Residue replacements in a minibinder against a Xenorhabdus fimbrial operon regulator

The starting design was a 70-residue minibinder that laid its sheet and adjoining loops against a Xenorhabdus fimbrial operon regulator, or possibly one domain of it. All structures and effects on binding came from computational prediction, and none was measured.

Target sequence: MNKNLSIAIGNRIRMRRRVLKLSMLSLSKSIGVSQPQLLRCEKGVRQISAAQLFRIAIVLDTPLEWFFTDCFLYFGDVAIPKKTIKNECMH

Starting design: MRVIRFSDGEYLAFFRRDGKIYALLYDRNGRWIVTDSYARPLAVEEFEGVPSYEEARRAIERAVRRARAQ

Modelled complex:
Amino acid sequence: MNKNLSIAIGNRIRMRRRVLKLSMLSLSKSIGVSQPQLLRCEKGVRQISAAQLFRIAIVLDTPLEWFFTDCFLYFGDVAIPKKTIKNECMH
Amino acid sequence: MRVIRFSDGEYLAFFRRDGKIYALLYDRNGRWIVTDSYARPLAVEEFEGVPSYEEARRAIERAVRRARAQ
Repeated sequence: MNKNLSIAIGNRIRMRRRVLKLSMLSLSKSIGVSQPQLLRCEKGVRQISAAQLFRIAIVLDTPLEWFFTDCFLYFGDVAIPKKTIKNECMH
Repeated sequence: MRVIRFSDGEYLAFFRRDGKIYALLYDRNGRWIVTDSYARPLAVEEFEGVPSYEEARRAIERAVRRARAQ
């Protein structure tokens, strides 16, 4: 996973967690990681695994594809990056 | 079909069918898991390498039919 994708996914995790009023401690316990590890994932410094992202999607009751919204557009049967993805998700 | 490769060797692809989103995940344990959009597993498939678009589409169709039969 490239760095820009990790940043975009991390931002989405943080956004959703804050909307749901969950602490980093509560979320980290629910998904089985330490709070410092979760902080690094939210900042995009640590690459989140697919398994961790799946657990986060379940805990936050959030569609899995939502975390990729800033990186991809969905067409037909395939997820496709947004038109700005040429400069990565964040640029 | 766009496949997202994670640094730990996992792969993820999304598919839309009948207005719903499904995912296909290779989890490093030799299995491809078909899930709904909320990461709930629907079926397990085996492919040699990354499946073609048609292989993935058919796997999702099988998983949906199986879930409806239950």

Binder Ile4, Leu12, Phe14 and Leu25 covered a hydrophobic patch formed by target Phe54, Leu64 and Phe68, while binder Phe6 lay against target Met1, Ser49 and Ala50. In a binder loop, Ser37 made a backbone hydrogen bond with target Leu64, Tyr38 rested on target Asp61, Thr62 and Pro63, and Ala39 met target Phe54 and Ile58. Each variant carried replacements in the binder and was compared with the working design, the best up to that point.

1. R17V+A39V+I60V came out ahead in the prediction and became the working design. Val39 kept alanine's contacts with target Phe54 and Ile58 and also reached Leu64, plausibly filling the hydrophobic site better. Positions 17 and 60 stayed off the interface, but the binder moved, and no single replacement could be credited.

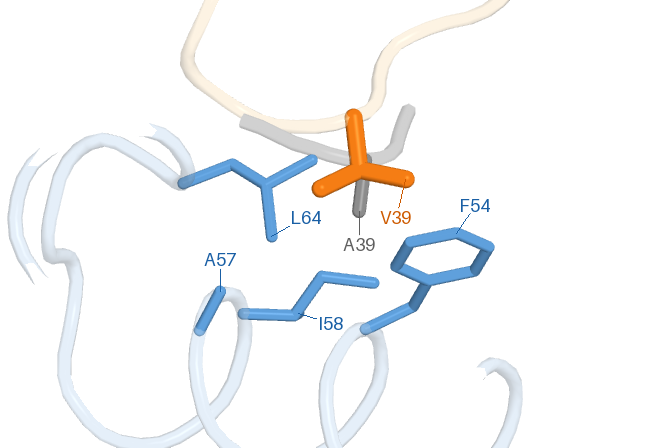
A39V beside target Phe54, Ala57, Ile58 and Leu64, with the old side chain gray, the new one orange and target residues blue. The close-ups each come from a single predicted structure, whose polar contacts are dashed; a bond that most other predictions lack is treated as absent in the text.

2. R2L+R5F+V39G fell far behind in the prediction, and the binder could not be placed reliably. Arg2 had lain against target Tyr74 and Met90, and Arg5 had only grazed the target. Glycine removed the side chain that met target Phe54, Ile58 and Leu64 and may have loosened the loop.

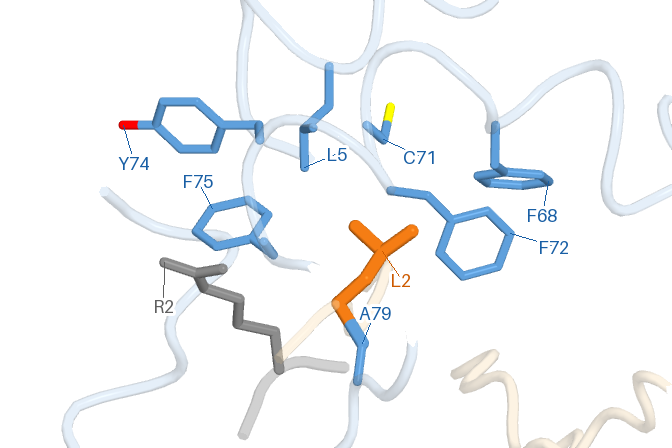
R2L with nearby target residues, including Phe68, Phe72 and Tyr74.

3. R2E+F6Y+L25P came out behind in the prediction. Tyr6 added contacts, including a hydrogen bond to the backbone of target Ile48, but Glu2 lost target Tyr74 and Met90. Pro25 still met target Phe54, although proline lacks a backbone amide hydrogen and may have disturbed its strand.

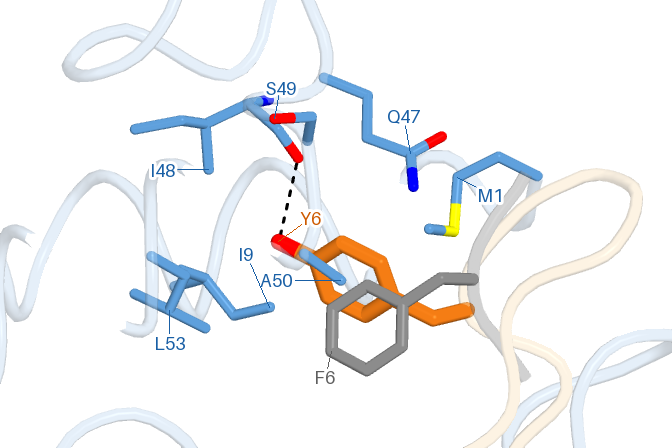
F6Y among target Met1, Ile9, Gln47, Ile48, Ser49, Ala50 and Leu53.

4. With R2L+Y26L+A59E, the prediction was about level. Leu2 exchanged target Tyr74 and Met90 for Phe68, while positions 26 and 59 remained off the interface. This suggested that R2L alone did not explain variant 2.

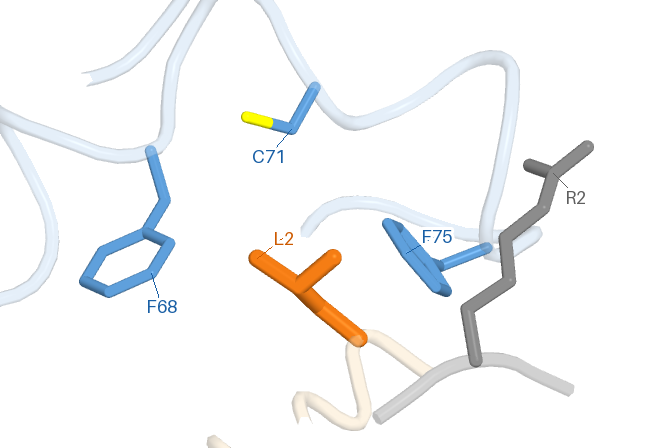
R2L near target Phe68, Cys71 and Phe75, with the old binder laid onto the new pose.

5. The prediction put R2E+F15D+R16E behind. Glu2 lost its hold on the target, and Asp15 gave up phenylalanine's contacts with target Val78 and Ala79. Asp15 and Glu16 only brushed target Pro81. The added negative charge may have suited this largely nonpolar stretch poorly.

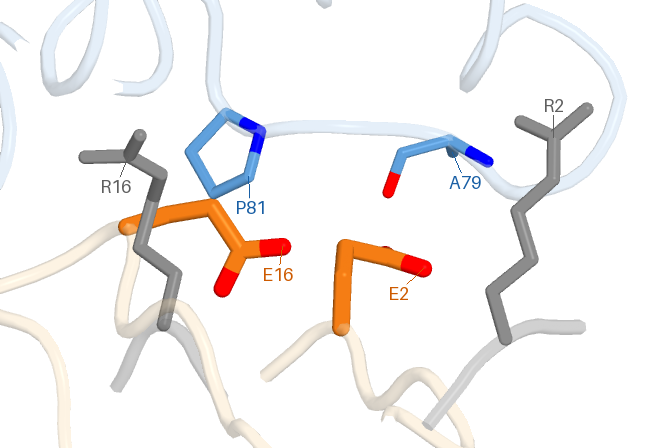
R2E and R16E near target Ala79 and Pro81, with the old binder laid onto the new pose.

6. V3I+F15A+V39L left the prediction essentially unchanged. Position 3 lost target Ile80 and position 15 lost target Val78 and Ala79, so those contacts appeared dispensable here. Leu39 kept target Phe54 and Ile58 but not Leu64, indicating room for a larger aliphatic side chain.

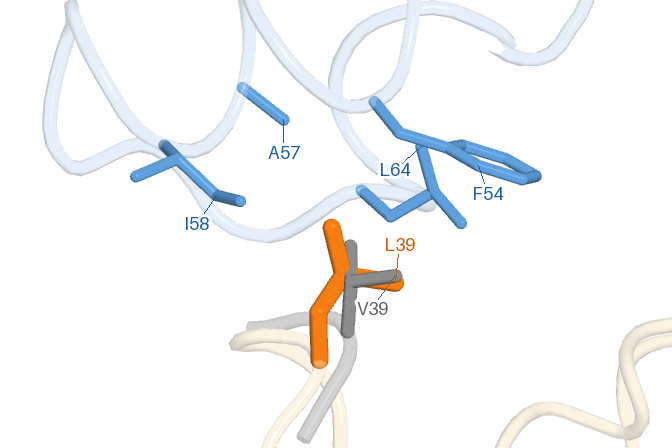
V39L beside target Phe54, Ala57, Ile58 and Leu64.

7. I21Q+L25I+Y53F finished behind in the prediction. Gln21 and Ile25 retained their respective target partners, Glu65 and Phe54. Phe53, in the binder's helix, lost tyrosine's contacts with target Asp77 and Ala79, perhaps for want of the hydroxyl.

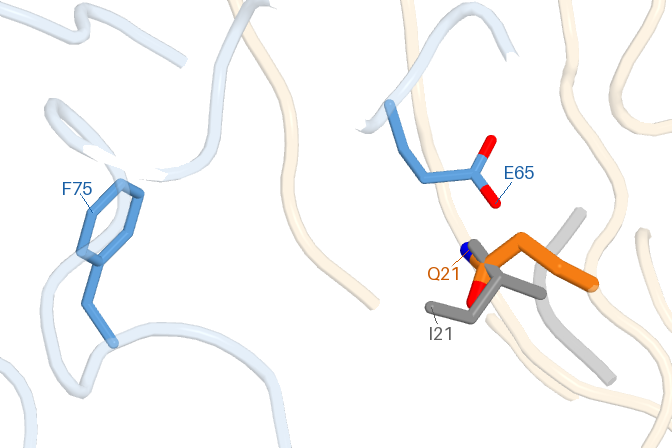
I21Q near target Glu65 and Phe75.

8. R5L+S7E+S37H also came out behind in the prediction. His37 preserved serine's hydrogen bonds with target Leu64 and Glu65, Glu7 leaned on target Gln47, and Leu5 gave up only glancing contacts. These changes explained little, although target Leu53, Tyr74 and Phe75 lost binder contacts elsewhere.

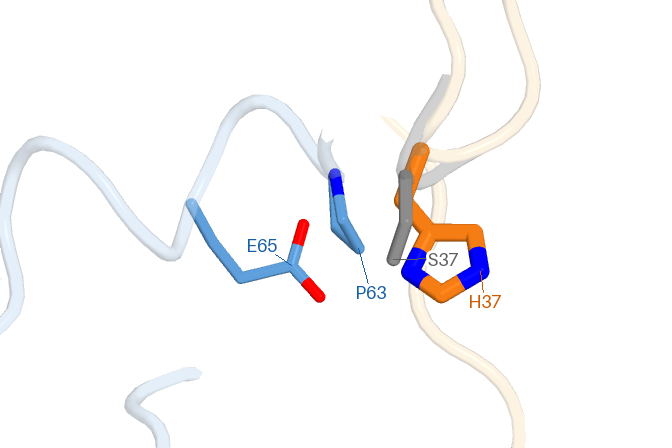
S37H beside target Pro63 and Glu65.

9. R2L+F6V+R57K trailed the working design in the prediction. Leu2 moved to target Phe72. Val6 kept target Ala50 and made a backbone hydrogen bond to Gln47, but no longer reached Met1, Ser49 or Leu53. Lys57 lost arginine's salt bridge with target Asp77. Either loss could have contributed.

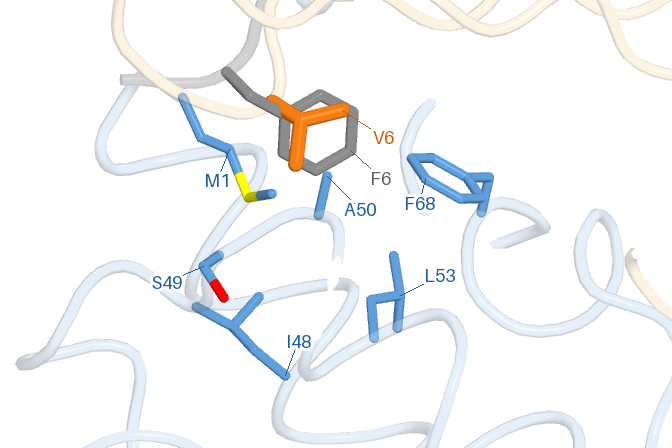
F6V among target Met1, Ile48, Ser49, Ala50, Leu53 and Phe68.

10. For L12Y+A13V+F14Y, the prediction fell far behind and gave no dependable binding position. Leu12 and Phe14 had both covered target Leu64 and Phe68, and Ala13 had touched target Ile80. The tyrosines probably forced extra bulk and hydroxyl groups onto a hydrophobic surface.

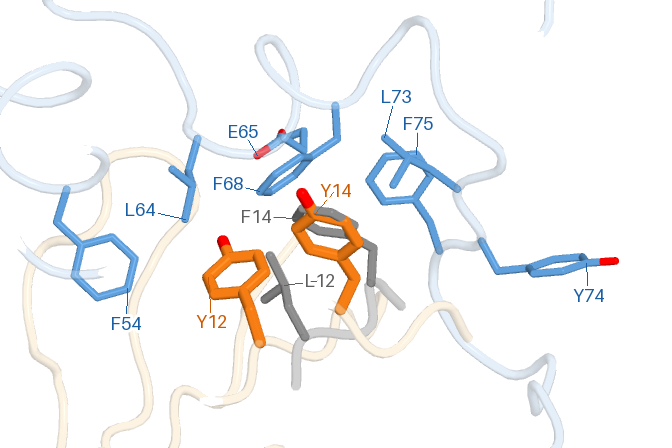
L12Y and F14Y with target residues including Phe54, Leu64, Glu65 and Phe68.

11. Y26I+T35V came out ahead in the prediction and was carried forward. Val35 grazed target Leu64, where threonine had made no lasting contact, and position 26 stayed off the interface. As the binder resettled, Leu12 traded target Leu64 for Phe54, and Phe6 traded target Leu53 for Ile48. Replacing a hydroxyl with a methyl at position 35 may have suited the hydrophobic patch.

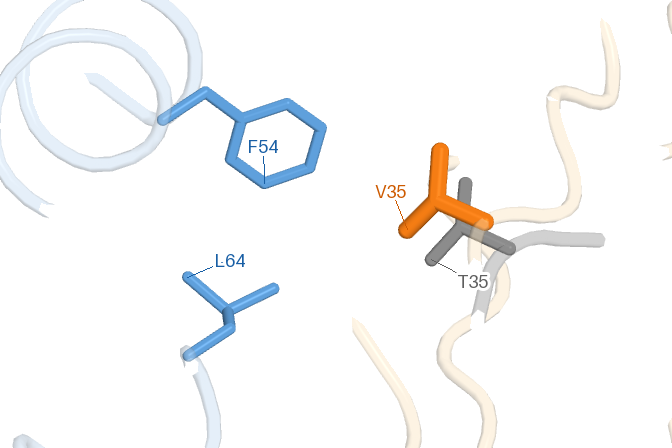
T35V near target Phe54 and Leu64.

12. E10V+Y38Q ended far behind in the prediction. Val10 settled against target Ala50, which glutamate had only skimmed. Gln38, however, lost target Thr62 and kept just faint contact with Asp61 and Pro63. Removing the ring, a good partner for proline, was the likelier cause, although binder Ser7 also lost its hydrogen bond to target Gln47.

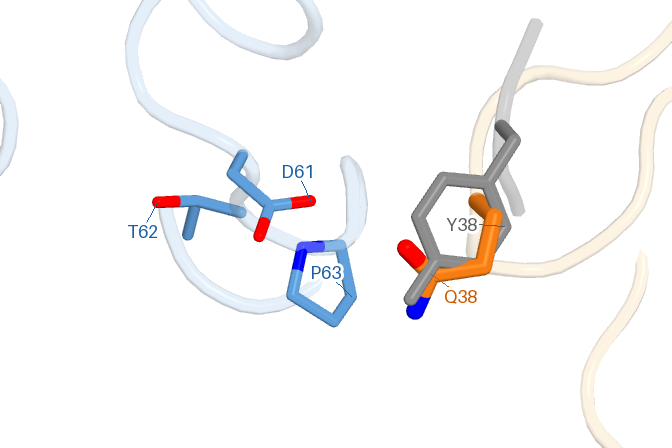
Y38Q beside target Asp61, Thr62 and Pro63.

13. I4V+E45G+V64A moved ahead in the prediction and became the working design. Val4 retained target Phe68 and gained Leu5, while binder positions 45 and 64 remained off the interface. Binder Val3 picked up target Pro81, and binder Leu25 reached target Ala50. The smaller valine may have allowed closer seating, but it was not tested alone.

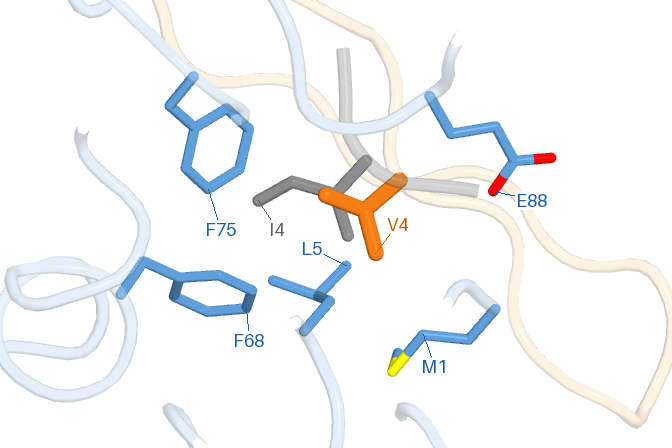
I4V among target Met1, Leu5, Phe68, Phe75 and Glu88.

14. D27S+N29D came out roughly even in the prediction and was not kept. Neither position engaged the target before or after, consistent with that result, although binder Val3 lost target Pro81.

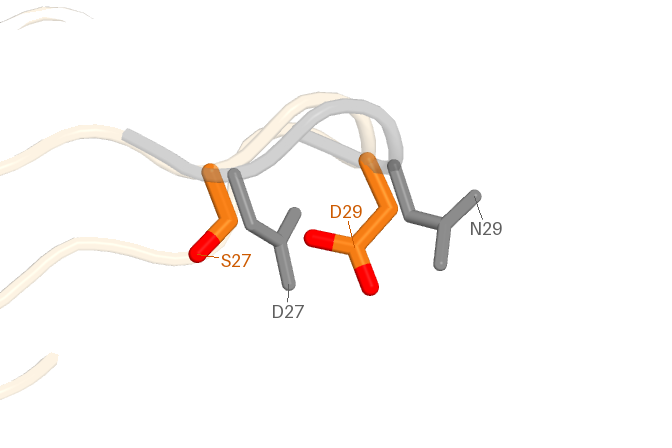
D27S and N29D, with no target residue close enough to be drawn.

15. R2V+V4K+P51E dropped behind in the prediction. Position 2 moved from target Cys89 to Phe72, and position 51 stayed clear of the target. Lys4 kept target Phe68 and exchanged Leu5 for Ile9, placing a charge among hydrophobic residues, which was probably unfavorable.

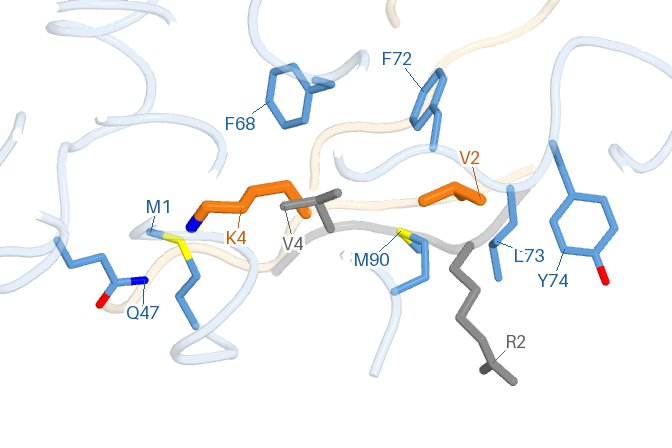
R2V and V4K with target residues including Met1, Phe68 and Phe72.

16. F14Y+I21N+Y38V came out far behind in the prediction, with the binder's placement uncertain. The replacements added a hydroxyl where Phe14 had met target Leu64, Glu65 and Phe68, put a polar group where Ile21 had met target Glu65, and removed the ring over target Pro63. F14Y was shared with variant 10, which implicated it without isolating it.

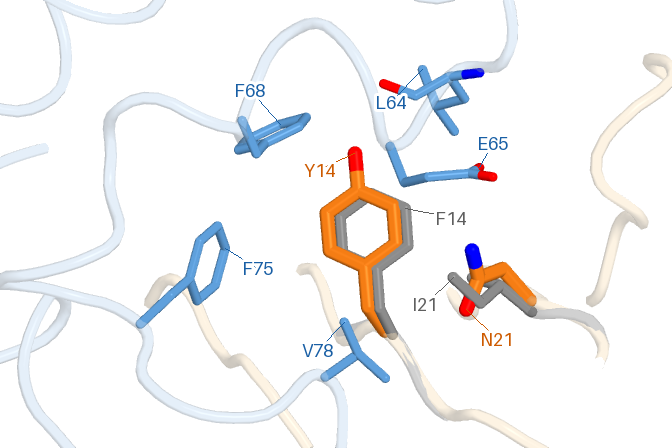
F14Y and I21N near target Leu64, Glu65, Phe68, Phe75 and Val78, with the variant laid onto the earlier design's pose.

17. The prediction placed V3L+F15N far behind. Leu3 lost valine's contacts with target Ile80 and Pro81. Phe15 had by then left the interface, and Asn15 only grazed target Gly76. Since variant 6 had tolerated losing contacts at both positions, contacts alone did not explain so large a drop.

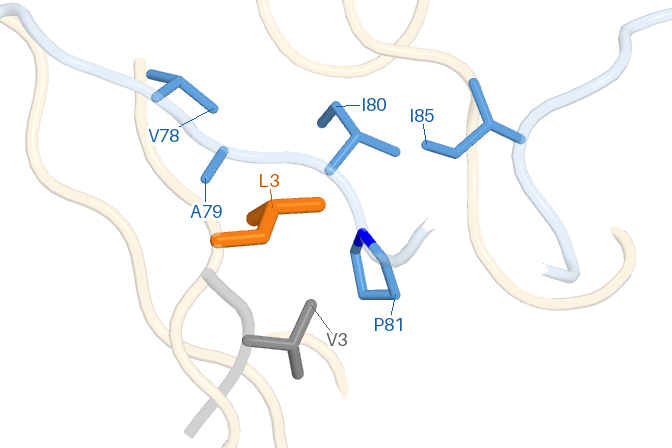
V3L near target Val78, Ala79, Ile80, Pro81 and Ile85.

The best design overall was variant 13, which carried I4V+R17V+Y26I+T35V+A39V+E45G+I60V+V64A. It came out far ahead of the starting design in the prediction, with a confidently modelled interface.

Final design: MRVVRFSDGEYLAFFRVDGKIYALLIDRNGRWIVVDSYVRPLAVGEFEGVPSYEEARRAVERAARRARAQ

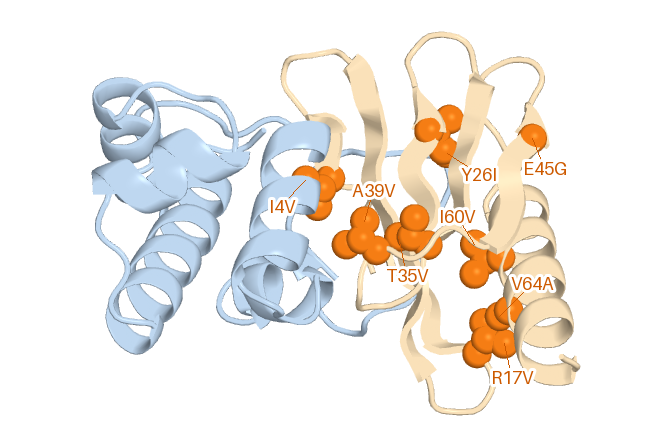
The final complex, with the target pale blue, the binder pale orange and side chains that differ from the start as orange spheres.

Overall, the predictions favored hydrophobic cover of target Phe54, Ile58, Leu64 and Phe68, supplied by binder Leu12, Phe14 and Leu25 and by valines at positions 4, 35 and 39, where leucine at 39 was also tolerated. They favored aromatic rings on either side, with binder Phe6 against target Met1 and Ile48 to Ala50, and binder Tyr38 over target Asp61 to Pro63. Small polar side chains supplied hydrogen bonds, from binder Ser7 to target Gln47 and from binder Ser37 to target Glu65, beside the backbone bond to target Leu64.

The predictions disfavored variants with tyrosine at binder positions 12 or 14, lysine at 4, proline at 25, glycine at 39, aspartate or asparagine at 15, or no ring at 6 or 38. Because replacements always came in groups, each of these preferences remained an inference.